# Replacements in a minibinder against a PqqD family protein

The target is an HPr-rel-A system PqqD family protein from Sphingomonadaceae: MTTPTYSTDFPQSCRTHPIDGMTLVFHRPSGTTHFLDSPVPEMLALLADRPMDAARLTAALCARLALREDEEARAVVEARLAELVGVGLVQAR

The starting design is a 63-residue minibinder: MNPWARPSKKRVRRAYRKLEKQAEELLRANKVEGETAEAIIELYLSLRRQFAEDPDDFGSQAA

The binder's two helices lie across target strands bearing R15, H17, L24, F26, T33 and F35. Its N-terminal loop reaches the target's helices, and its C-terminal tail runs beside target H34 and F35. All structures and outcomes here come from computation, not experiment.

## 1. E42→D + A63→I

Binder E42, in helix 2, pairs with target R15 and touches F26, while A63 in the tail grazes the target. For this variant, the predicted strength of binding persists.

D42 keeps the salt bridge. I63 meets target L36, V40, E83 and L84 and forms backbone hydrogen bonds with F35 and D37. The added contacts bring no net gain, and the starting design remains the parent sequence.

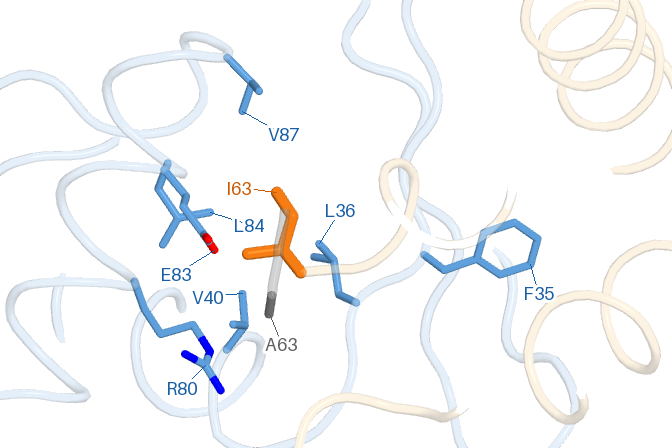
A63→I near target L36, V40, E83 and L84, with the old side chain gray, the new one orange and target residues blue. The close-ups each come from a single predicted structure, whose polar contacts are dashed; the text follows the consensus of the predictions, so the two can differ.

## 2. E42→D + Q61→Y

Binder E42 pairs with target R15, and tail residue Q61 only brushes target F35. The variant, modelled in complex with the target, is seemingly a stronger binder.

D42 retains the salt bridge, while Y61 rests against target F35 and bonds to its backbone. Since candidate 1 also contains D42, the aromatic ring is the likelier contributor, though it is not isolated here. Both replacements enter the parent sequence.

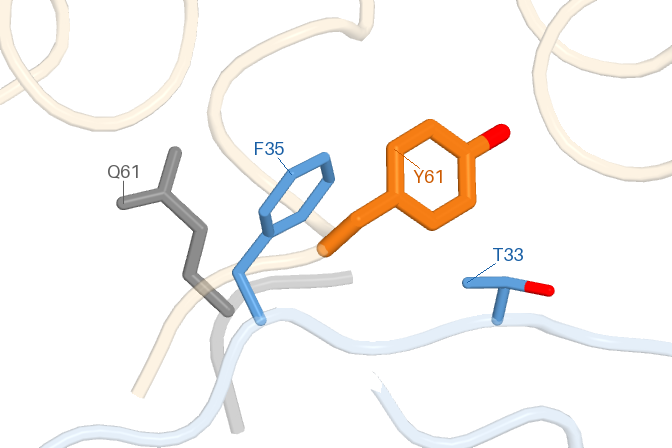
Q61→Y beside target T33 and F35.

## 3. Q50→M + Y61→Q

Binder Q50, in helix 2, touches target T32 and hydrogen-bonds to the T33 backbone; Y61 lies on target F35. In this binder, the pair is predicted to reduce binding.

M50 touches target T33 without the hydrogen bond, and Q61 keeps only its backbone bond. Either loss could matter.

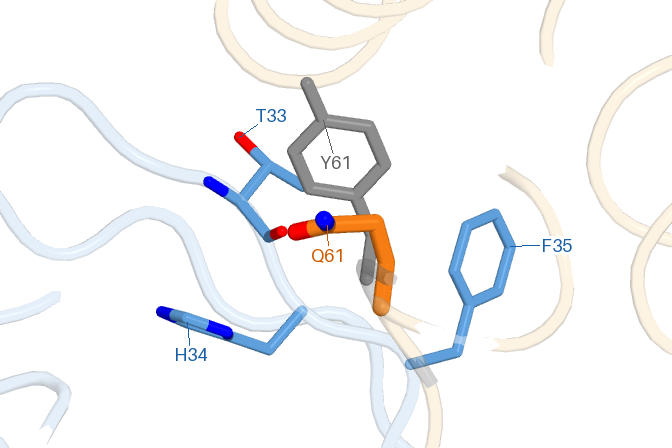
Y61→Q beside target T33, H34 and F35.

## 4. A39→E

Binder A39, in helix 2, sits against target R15. In the model, A39→E appears to impair binding.

E39 hydrogen-bonds to target H17, but binder Q22 loses its bond to that histidine and binder E38 its salt bridge to target R15. The new side chain may disturb its polar neighbours.

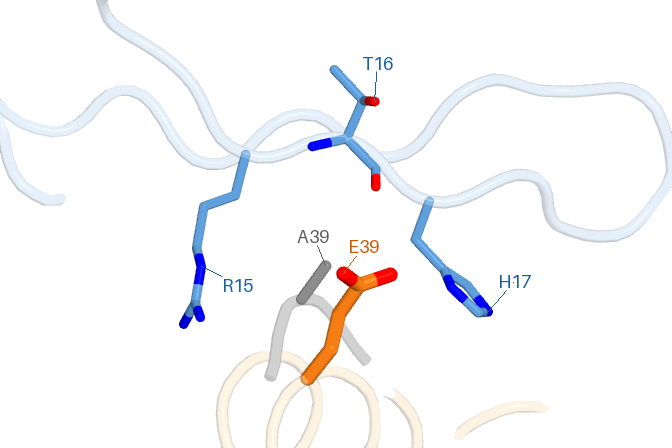
A39→E near target R15, T16 and H17.

## 5. P7→R + Y61→H

Binder P7, in the N-terminal loop, contacts target M22 and D37, and Y61 contacts target F35. For this variant, the computed strength of binding shrinks sharply.

R7 keeps proline's partners, but H61 hardly reaches the target, and binder W4 loses its backbone bond to target R80. Both ends of the binder may be loosened.

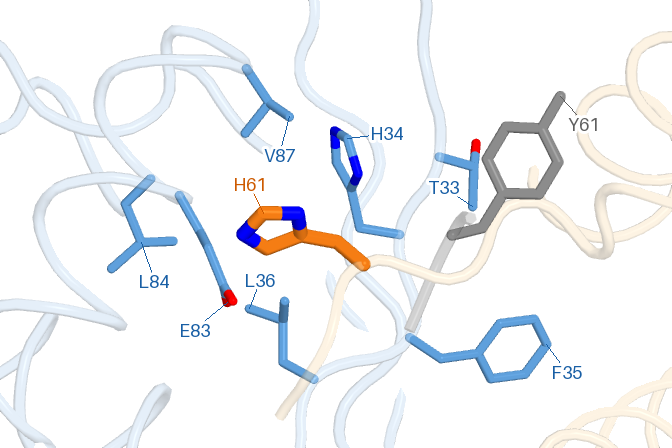
Y61→H near target H34, F35 and E83.

## 6. Y16→G + S46→E

Binder Y16, in helix 1, touches target F35. S46, in helix 2, touches target F26 and hydrogen-bonds to T33. The modelled variant is seemingly a weaker binder.

G16 scarcely contacts the target, and E46 lacks serine's hydrogen bond. Glycine may also destabilize the helix, but these effects cannot be separated.

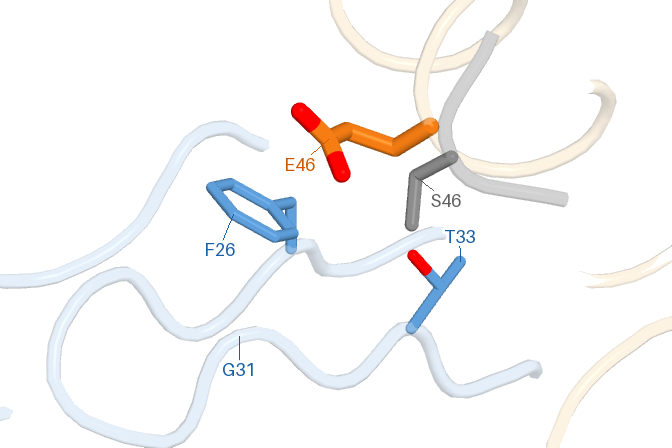
S46→E beside target F26, G31 and T33.

## 7. P7→D

Binder P7 rests on target M22 and D37. Here, P7→D is predicted to reduce binding greatly.

D7 gives up that packing and brings a negative charge near target D37, while binder W4 loses its bond to target R80. Repulsion probably compounds the loss of proline's backbone constraint.

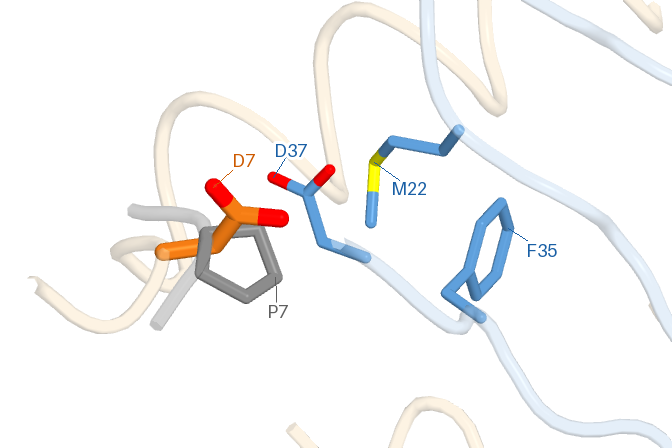
P7→D near target M22, F35 and D37.

## 8. L43→V + L47→R

In helix 2, binder L43 covers target H17, L24, V25, F26 and T33, and L47 touches target T33 and F35. The pair appears to impair modelled binding severely.

V43 covers less, R47 finds no stable partner, and binder Y61 and A63 lose their backbone bonds to target F35. A charge may suit the nonpolar site of L47 poorly, though neither replacement is tested alone.

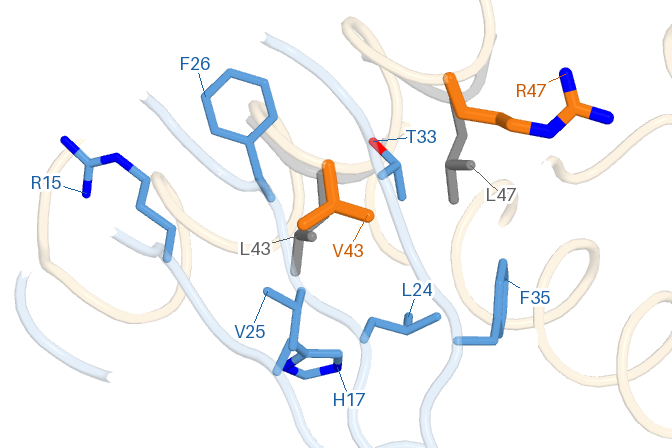
L43→V + L47→R over target L24, F26, T33 and F35.

## 9. A39→S

Binder A39 contacts target R15. For the A39→S variant, the expected strength of binding shrinks.

S39 keeps that contact, so the local contacts explain little. Alanine favors a helix more than serine or glutamate does, which could account for both results here.

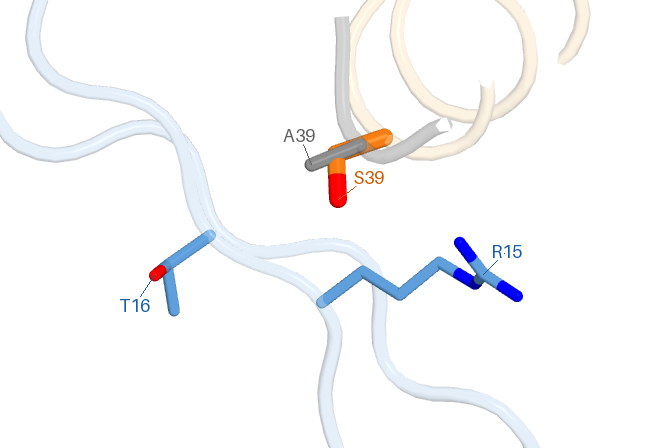
A39→S beside target R15 and T16.

## 10. Y61→M

Binder Y61 meets target F35 through both packing and a backbone bond. Modelled with the target, the Y61→M variant seems a weaker binder.

M61 lies instead against target L36, V40, E83 and L84, and binder A63 loses its backbone bonds to target F35 and D37. Tyrosine may better support the tail's pairing with the target.

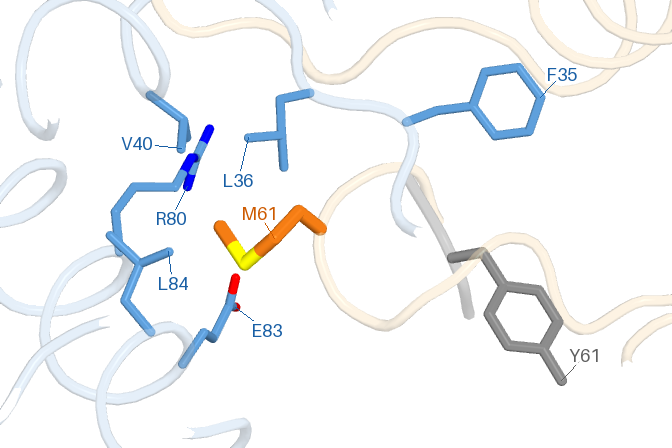
Y61→M near target F35, L36, V40 and L84, with the old binder laid onto the new pose.

## 11. R6→E + Q50→S

Binder R6, in the N-terminal loop, lies against target R80 despite their like charges and forms a salt bridge with E83. Q50 bonds to the target T33 backbone. Together, the replacements are predicted to reduce binding greatly.

E6 only grazes target R80, S50 has no lasting contact, and binder A63 loses its backbone bonds. Shorter side chains may fail to reach, and an acid cannot replace the salt bridge to target E83.

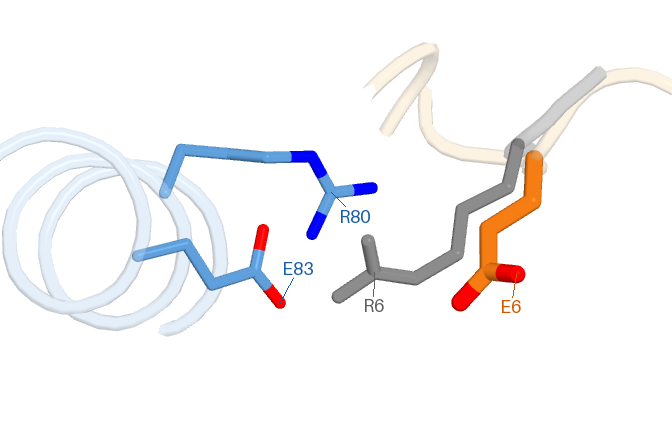
R6→E near target R80 and E83.

## 12. R11→L

Binder R11, in helix 1, touches target M22, bonds to the D20 backbone and pairs with D37. R11→L appears to have essentially no effect on computed binding.

L11 keeps only the contact with target M22, suggesting that the polar links add little net benefit. The parent sequence retains R11.

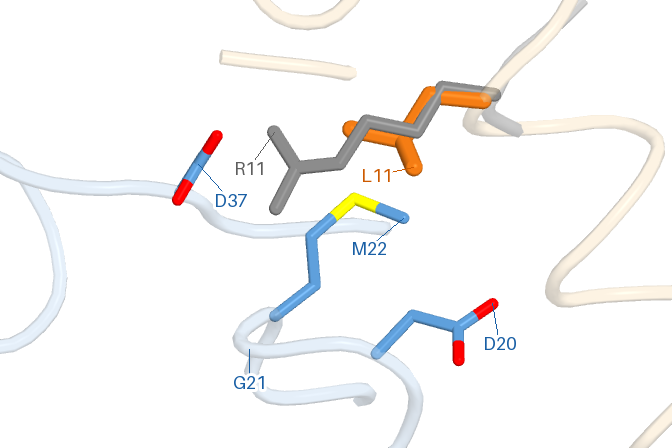
R11→L near target D20, M22 and D37.

## 13. I40→Y + Q50→H

Binder I40, in helix 2, leans on target H17, and Q50 bonds to target T33. For this variant, the predicted strength of binding falls steeply.

Y40 hydrogen-bonds to target H17 while binder Q22 ceases to, and H50 makes no stable contact. Crowding at the target histidine, the lost Q50 bond, or both may be responsible.

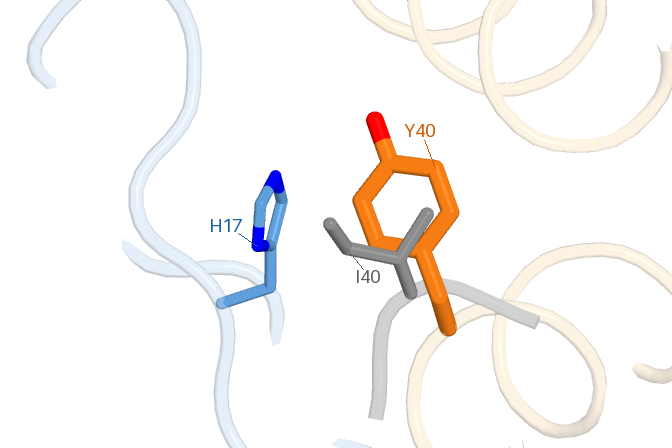
I40→Y beside target H17.

## 14. E35→S + I40→Q

In helix 2, binder E35 brushes target R15 and I40 contacts target H17. The modelled variant is seemingly a much weaker binder.

S35 has no steady partner, and Q40 still touches target H17. As in candidate 13, binder Q22 loses its bond there, hinting that isoleucine helps organize this patch.

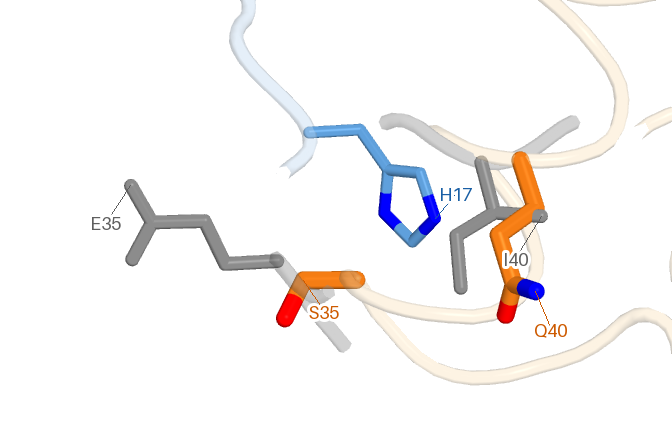
I40→Q + E35→S with target H17.

## 15. A62→I

Binder A62, in the tail, makes only glancing contact with target F35. In this binder, A62→I reduces predicted binding.

I62 gains no packing, and neighbouring A63 loses its backbone bonds to target F35 and D37. The branched side chain may push the tail out of alignment.

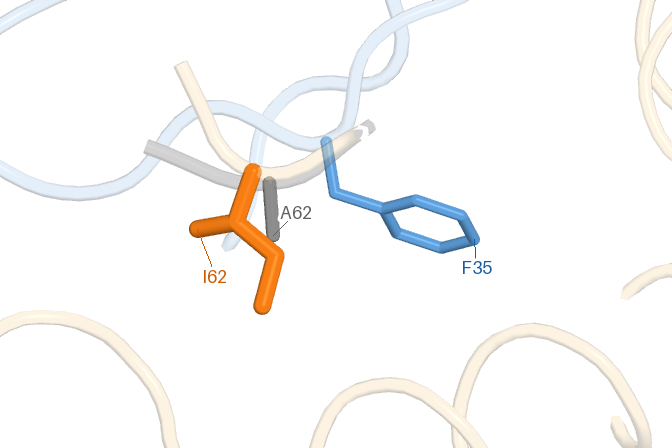
A62→I beside target F35.

## 16. A15→F

Binder A15, in helix 1, sits against target F35. In the model, A15→F appears to impair binding severely.

F15 reaches target I19, M22 and L24 as well, but helix 2 loses contacts with target R15 and V25. The ring may be too bulky to let both helices settle.

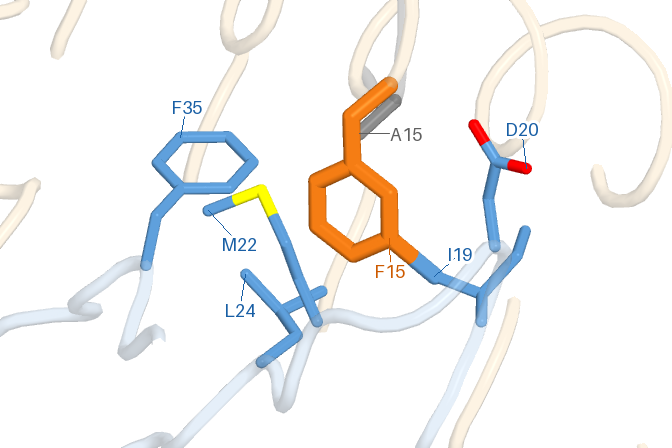
A15→F among target I19, M22, L24 and F35.

## 17. W4→Q + A15→Y

Binder W4 nestles among target P39, L61, L67, E72, A73 and V76, and A15 touches target F35. For this variant, the predicted strength of binding shrinks drastically.

The binder cannot be placed reliably, so its new contacts are unknown. Losing a hydrophobic anchor and adding bulk at position 15 are both plausible causes.

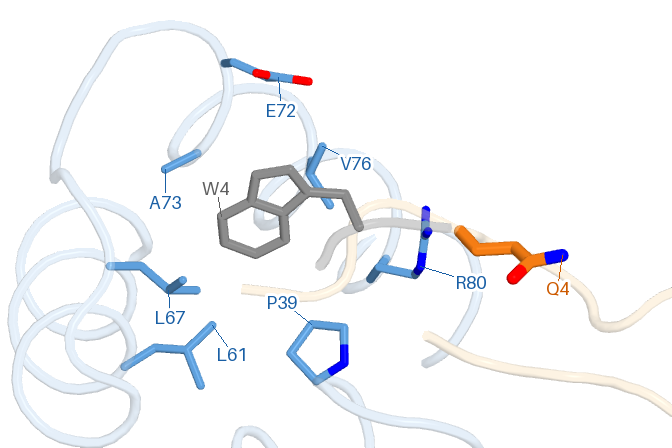
W4→Q near target P39, L61, L67 and V76, with the variant laid onto the earlier design's pose.

## 18. P7→K

Binder P7 contacts target M22 and D37. The P7→K variant, modelled in the complex, seems a far weaker binder.

K7 keeps both contacts. Since either charge fares poorly here, proline's rigid ring is probably what matters.

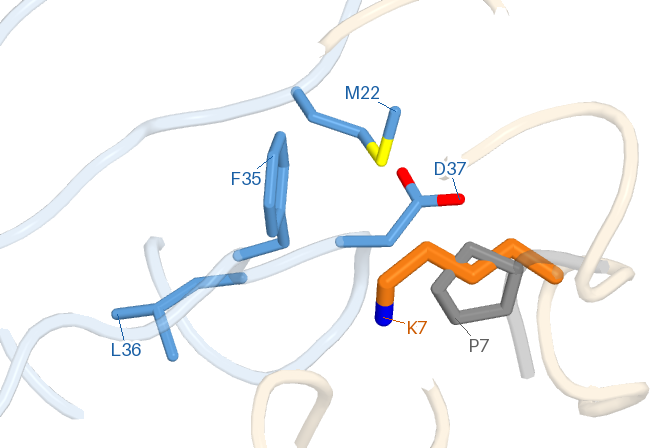
P7→K near target M22 and D37.

## 19. L43→S

Binder L43 spans target H17, L24, V25, F26 and T33. In this binder, L43→S is predicted to boost binding.

S43 touches only target L24, while binder A15 regains target I19 and D20. A small residue may let the helices seat better, but weaker candidates regain those contacts too, so they do not explain the gain. The result casts further suspicion on L47→R in candidate 8. L43→S enters the parent sequence.

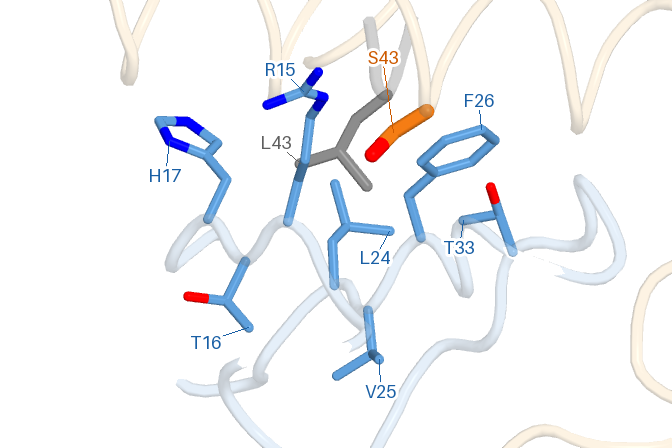
L43→S over target H17, L24, F26 and T33.

## The resulting design and what the target wants

The best design by prediction is candidate 19, carrying E42→D + L43→S + Q61→Y: MNPWARPSKKRVRRAYRKLEKQAEELLRANKVEGETAEAIIDSYLSLRRQFAEDPDDFGSYAA

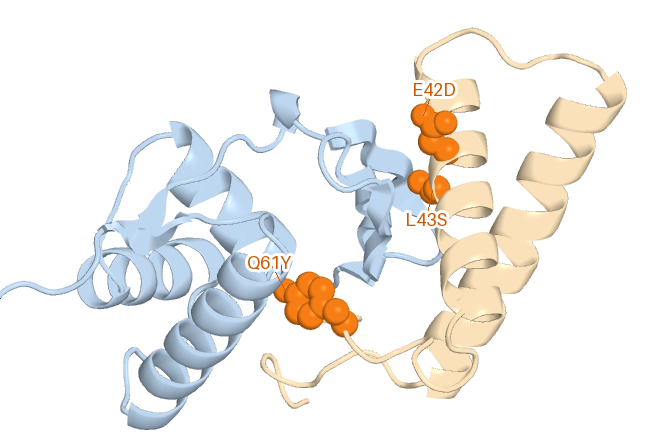
The final complex, with the target pale blue, the binder pale orange and side chains that differ from the start as orange spheres.

In the binder's N-terminal loop, the predictions favor proline at position 7. They also seem to favor W4 in its hydrophobic pocket and R6 beside target E83, though both change only in pairs.

Along the binder's helices, they favor small residues: alanine at 15 and 39, and serine at 43. Either acid at 42 pairs with target R15, and position 11 tolerates leucine. Paired replacements suggest keeping nonpolar I40 and L47, along with S46 and Q50 for hydrogen bonds to target T33.

In the tail, they favor tyrosine at 61, which now lies against target H34, L36, E83 and L84, and alanine at 62, with the A63 backbone bonded to target F35 and D37. They disfavor charge at binder position 7, aromatic bulk at 15 and replacements that unpair the tail. Extra contacts alone do not ensure stronger predicted binding.